# Designing a minibinder against a DUF4279 domain-containing protein

The binder covers an exposed β-strand, a neighbouring loop and an adjacent helix on a DUF4279 domain-containing protein from Pseudomonadota. All structures and binding effects described here are inferred by computation, not observed in an experiment.

Target sequence: MASNKARAHFTLSGYHFDPDDITRLLGIEPTSVDASGAHSPLDKPVISSWELSTETMTDNIDVYKMTDVIIKKIEPAKEKILQVIKSHNLSPRISVVLVLSADKGETCPDVGFGARTIRFLADIGAFINVDYQLSERPKL

Starting binder: MSKDEILARVKLGKGRSTLTFKVSEDIGEINLRGYIIEELKELEESIESGEEVVESERIVRLN

A model of the two together, with the target as the first chain:
Amino acid sequence: MASNKARAHFTLSGYHFDPDDITRLLGIEPTSVDASGAHSPLDKPVISSWELSTETMTDNIDVYKMTDVIIKKIEPAKEKILQVIKSHNLSPRISVVLVLSADKGETCPDVGFGARTIRFLADIGAFINVDYQLSERPKL
Amino acid sequence: MSKDEILARVKLGKGRSTLTFKVSEDIGEINLRGYIIEELKELEESIESGEEVVESERIVRLN
């Protein structure tokens, strides 16, 4: 018996930047970073990222609430976020990652974004990304 | 005028899909459940028929 799984995260991504600079400039600790591109050669663009994520949820999944939690954490730093996007040429994104159960008793949760979330994302020029897949069924 | 349309890039591959779009203030509120359910039905049908899922990309209208 498998349940739905969902995770949400906000990401600032780009090339040739050190995510530790973003932590320092925003005053917000990320959940994870990828510094692969921090020192890459200019002719070999490698993506780096700064990520703030929820935990993975398996019960009472509410994507509106999950994204709202993220927005509330970053909203006070809106002007600083705009500054680092510009100074480091970053792409802002909020993502929802879904692994959906094929089990009869599980239904797809609402995958939605309220007006406050949309307004904030639009103000910073962000993308919304939804990654979704079916959980594998046991084979006979 | 394309400002009233919400256009998303959908990428399909090996049992998972991604949907990506730029957020504009015109959107207000959006819920994608119905779209995701419809896409998952198509994916499930492909798996049941035994067809290999070919990576693909298309632009869709969400509204």

The binder's second strand pairs with the target strand around Ile128 to Tyr132. A loop then crosses the target's Ile118 and Tyr64, and the binder's helix runs back past Tyr132 and Leu134. Residues numbered below 64 here are the binder's, and the rest are the target's. Each variant is built on and compared with the template, meaning the best design so far.

## The paired strand and adjoining loop

Note on p.Val23His/p.Glu44Ile: predicted binding goes down sharply. Val23 nestles among the target's Ile118, Leu121, Ala122, Phe127 and Ile128, with a backbone hydrogen bond to Ala126, whereas histidine only grazes Ala122. Position 44 trades a salt bridge to Arg137 for packing against Leu134 and Pro138. A polar ring probably suits the greasy patch poorly, though either replacement could be costly.

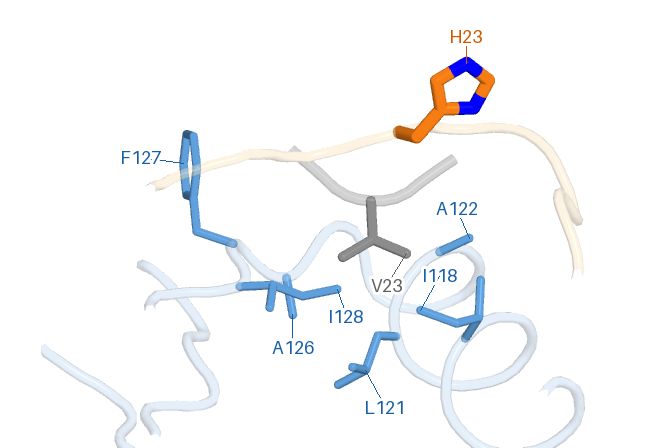
Binder p.Val23His near target Ile118, Ala122 and Ile128, with old side chains gray, new ones orange and target residues blue in all close-ups. Here and below, any dashes link polar atoms that lie close in one sampled model; the description keeps to bonds found in a majority of the models.

With p.Ser17Pro on the binder, predicted binding is about flat against the template. Like serine, proline rests against the target's Tyr132 and shares a backbone hydrogen bond with it. Proline has no amide hydrogen, so that bond presumably uses its carbonyl.

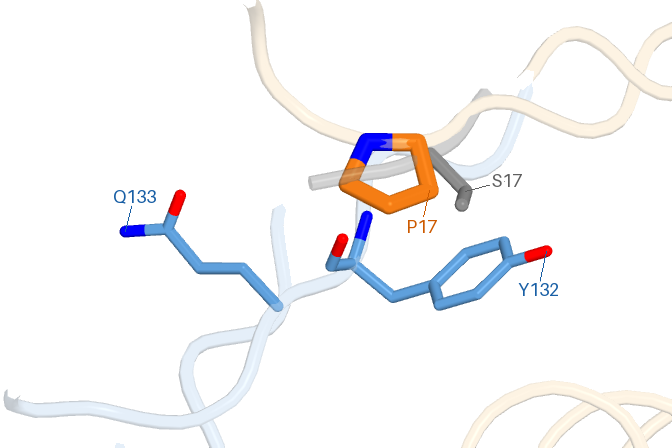
Binder p.Ser17Pro beside target Tyr132 and Gln133.

Carrying p.Ser17Leu, the binder is predicted to bind better than the template. Leucine keeps the same Tyr132 contacts while offering the ring more nonpolar surface. Binder Gly15 also gains a backbone bond to Leu134, so longer strand pairing may contribute, although Val23 loses some packing. This becomes the template.

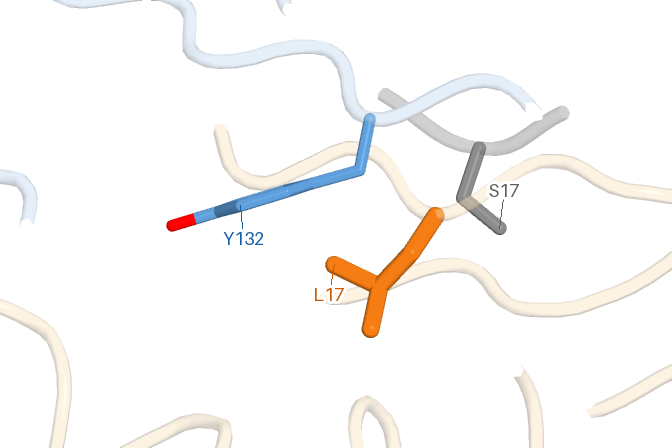
Binder p.Ser17Leu beside target Tyr132.

The p.Val23Tyr/p.Ile27Val change seems to hurt predicted binding badly. Tyrosine reaches the target's Ile118 and Ile128 but gives up Leu121, Ala122 and the backbone bond to Ala126. Position 27 only brushes Ile118 before and after. That suggests the ring at 23 is too bulky, though neither replacement is tested alone.

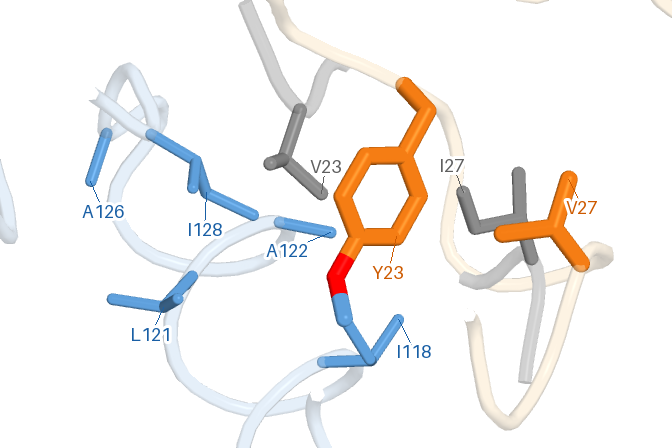
Binder p.Val23Tyr/p.Ile27Val near target Ile118, Ala122 and Ile128.

## The strand and the helix

The p.Thr20Leu/p.Arg33Val variant looks, in the prediction, like a far worse binder than the template. In the template, Thr20 hydrogen-bonds to the target's Asn129 and Arg33 forms a salt bridge with Asp110. Neither new side chain can do the same, but the variant cannot be placed reliably on the target, so its contacts are unknown.

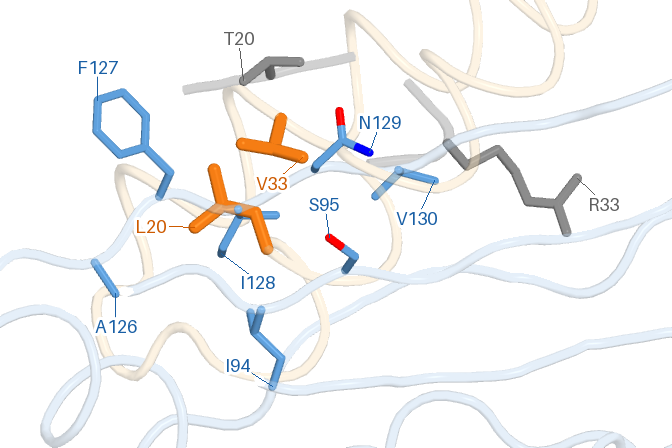
Binder p.Thr20Leu/p.Arg33Val laid onto the template's pose, with target Phe127, Ile128 and Asn129.

For the p.Phe21Tyr/p.Ile47Leu variant, predicted affinity stays roughly level. Tyrosine preserves phenylalanine's packing and backbone bond with the target's Ile128. On the helix, Leu47 still touches Leu134 and adds Ala102 and Arg137. Both replacements are conservative, and the extra contacts bring no clear gain.

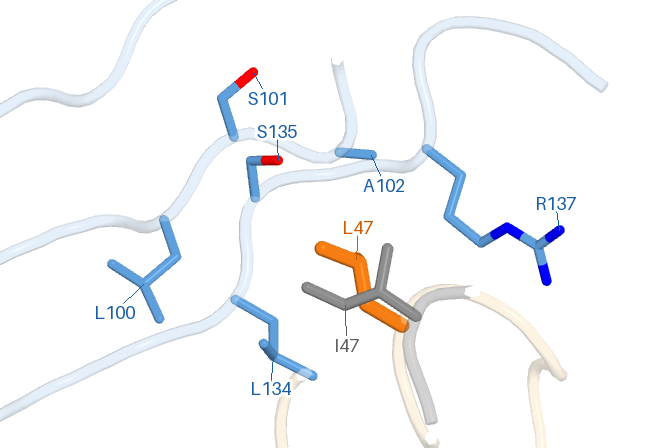
Binder p.Ile47Leu near target Ala102, Leu134 and Arg137.

## The crossing loop and strand core

Note on p.Asn31Asp: predicted binding drops steeply. Asn31 hydrogen-bonds to the target's Tyr64 and Asp110, while aspartate makes only glancing contact with Tyr64, Val111 and Gly112. The shape hardly changes, so the likely cause is losing a hydrogen-bond donor and putting a negative charge near Asp110.

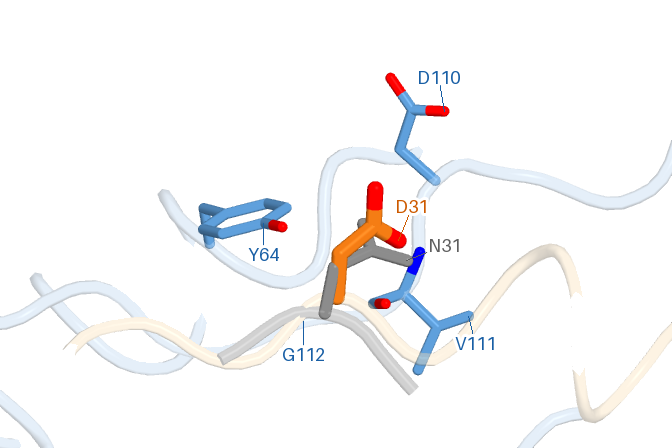
Binder p.Asn31Asp among target Tyr64, Asp110, Val111 and Gly112.

With p.Leu19Met/p.Asp26Asn on the binder, predicted binding is down against the template. Methionine keeps leucine's backbone bond to the target's Val130, but Asn26 loses the contact aspartate makes with Arg119. Removing a negative charge beside arginine could matter, as could methionine's flexibility, and the two cannot be separated here.

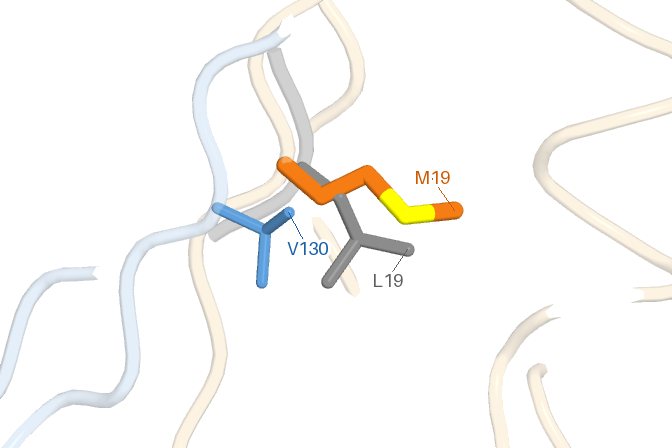
Binder p.Leu19Met beside target Val130.

Carrying p.Glu29Lys, the binder is expected to bind much like the template. Glu29 hydrogen-bonds to the target's Tyr64 and lies against both it and Gly114, whereas lysine keeps only Gly114. Even a charge reversal appears tolerable here.

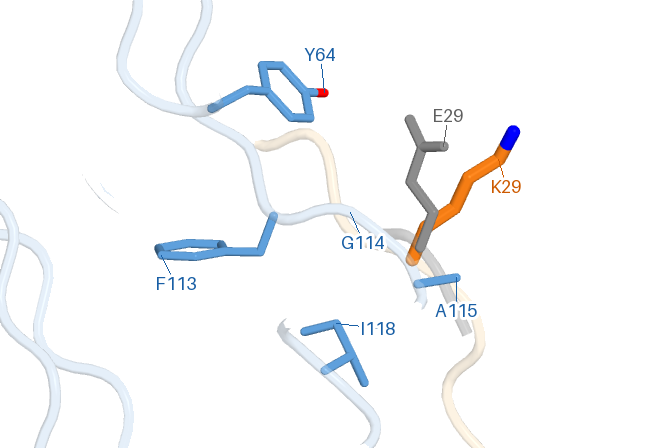
Binder p.Glu29Lys near target Tyr64 and Gly114.

The p.Glu29Gln change seems to do little to predicted binding. The neutral amide also lets go of Tyr64 and stays against Gly114. Together, these variants suggest that position 29's bond to Tyr64 is dispensable.

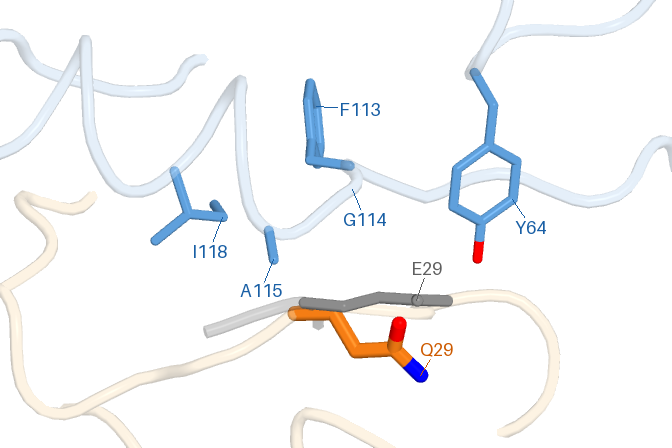
Binder p.Glu29Gln near target Tyr64 and Gly114.

The p.Leu19Ile/p.Glu25Lys variant looks like a better binder than the template in the model. Glu25 merely skims the target's Ala122, while lysine forms a salt bridge with Asp123. Ile19 keeps the backbone bond to Val130, and its β-branched shape generally favors strands. Either could supply the gain, which comes despite Val23 losing its bond to Ala126. Both join Leu17 in the template.

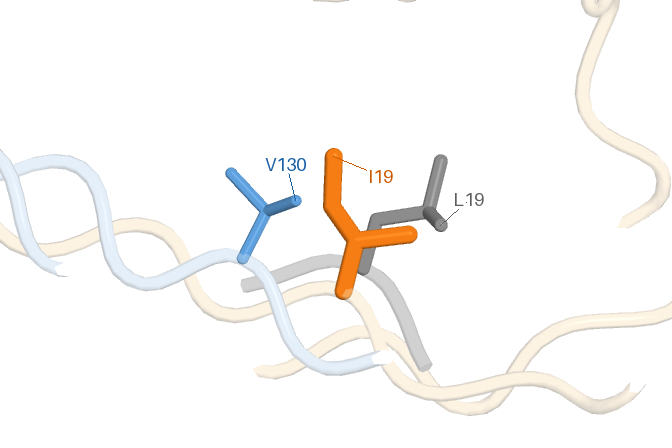
Binder p.Leu19Ile beside target Val130.

For the p.Leu17His variant, predicted affinity falls relative to the template. Histidine keeps the backbone bond to the target's Tyr132 and even packs against it, which Leu17 no longer does in this template. The local contacts therefore don't explain the decline, though farther away Val23 loses Ala122 and Ile30 loses Phe113.

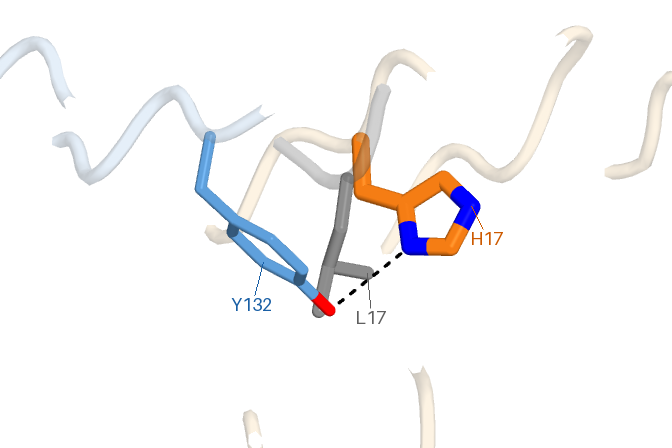
Binder p.Leu17His beside target Tyr132.

## The strand's polar face and both ends of the helix

Note on p.Thr20Val/p.Ile47Tyr: predicted binding more or less stays put. Valine, similar in shape to threonine, keeps the target's Phe127 contact and packs against Asn129 instead of hydrogen-bonding to it. Tyr47 retains Leu134, adding Ser135 and a bond to the Glu136 backbone. Both sites seem accommodating, unless their effects cancel.

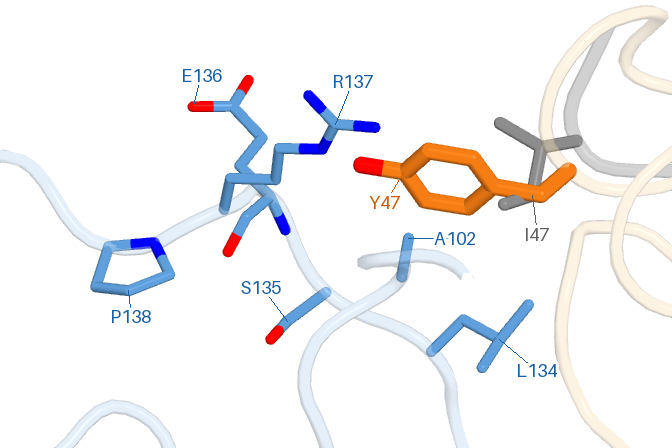
Binder p.Ile47Tyr near target Leu134, Ser135 and Glu136.

With p.Arg16Gln/p.Thr20Leu on the binder, predicted binding is essentially flat. Gln16 replaces arginine's salt bridge to the target's Asp131 with a hydrogen bond and loses Gln133. Leu20 packs against Phe127 and Asn129 without threonine's hydrogen bond. Its tolerance here points to p.Arg33Val as the likelier cause of the earlier collapse, although the template and partner replacement differ.

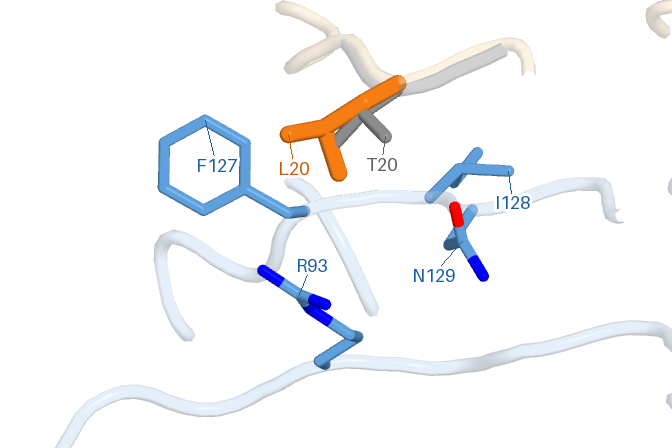
Binder p.Thr20Leu near target Phe127 and Asn129.

Carrying p.Asn31Arg/p.Glu48Leu, the binder is predicted to bind far worse than the template. Arg31 forms a salt bridge with the target's Asp110 but loses the Tyr64 bond, and binder Arg33 lets go of Cys108 and Pro109. Position 48 makes no lasting target contact with either side chain. The long arginine probably disturbs a site that fits asparagine, though an indirect effect from Leu48 remains possible.

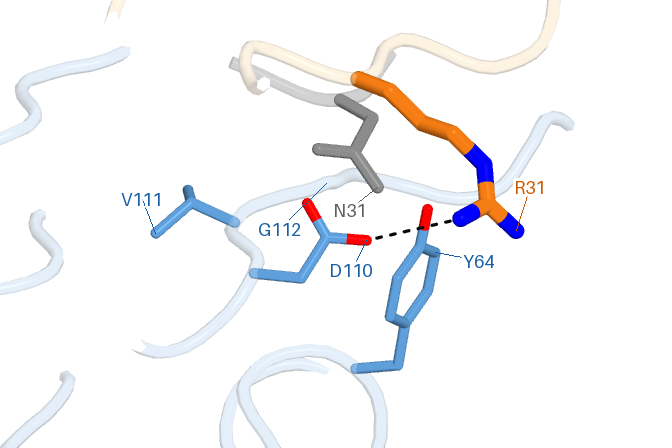
Binder p.Asn31Arg among target Tyr64, Asp110, Val111 and Gly112.

The p.Thr20Ser/p.Ile47Glu change seems to hurt predicted binding. Serine keeps the hydrogen bond to the target's Asn129 but loses Phe127, which threonine, valine and leucine all touch in this template. Glu47 stays on Leu134 but brings a negative charge next to Glu136. Lost packing, charge repulsion or both could be responsible.

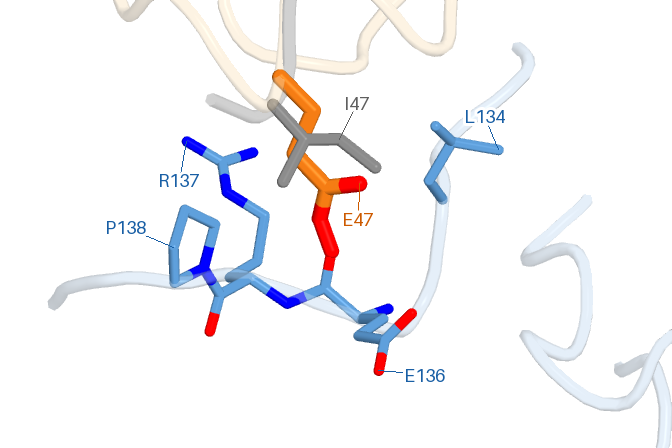
Binder p.Ile47Glu near target Leu134, Glu136 and Arg137.

## The whole interface

The best design carries p.Ser17Leu/p.Leu19Ile/p.Glu25Lys. It is predicted to bind far better than the starting binder, with a confidently modelled interface.

Final binder: MSKDEILARVKLGKGRLTITFKVSKDIGEINLRGYIIEELKELEESIESGEEVVESERIVRLN

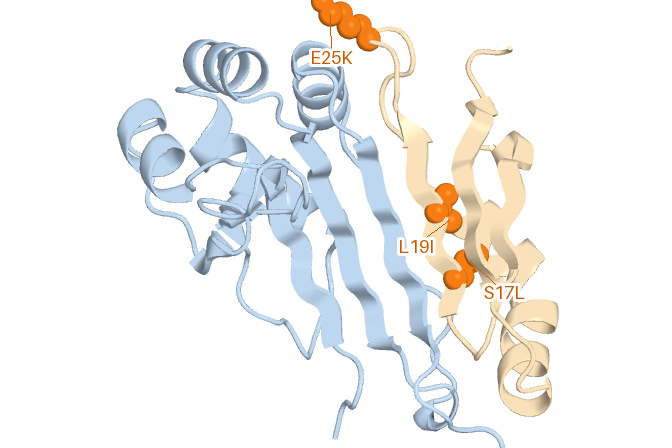
The final complex, with the target pale blue, the binder pale orange and side chains that differ from the start as orange spheres.

The predictions favor a binder whose strand pairs through positions 15, 17, 19 and 21 with the target's Leu134, Tyr132, Val130 and Ile128. Leucine is preferred at 17, and isoleucine at 19 together with a lysine at 25 that reaches Asp123. Position 20 appears to want enough nonpolar bulk to touch Phe127, and 21 accepts phenylalanine or tyrosine.

In the loop, the models favor a compact hydrophobic side chain at 23 and asparagine at 31, bridging the target's Tyr64 and Asp110. Binder Ile30 and Leu32 add backbone bonds to Phe113 and Val111, and Arg33 is worth keeping beside Cys108 to Asp110. The helix lays nonpolar side chains over Tyr132 and Leu134, with some latitude at 47. Positions 16 and 29 also tolerate other polar residues.

The clearest thing to avoid is aspartate at 31, followed by histidine at 17. Paired replacements also argue, less directly, against rings at 23, arginine at 31, valine at 33, methionine at 19 with asparagine at 26, and serine at 20 with glutamate at 47.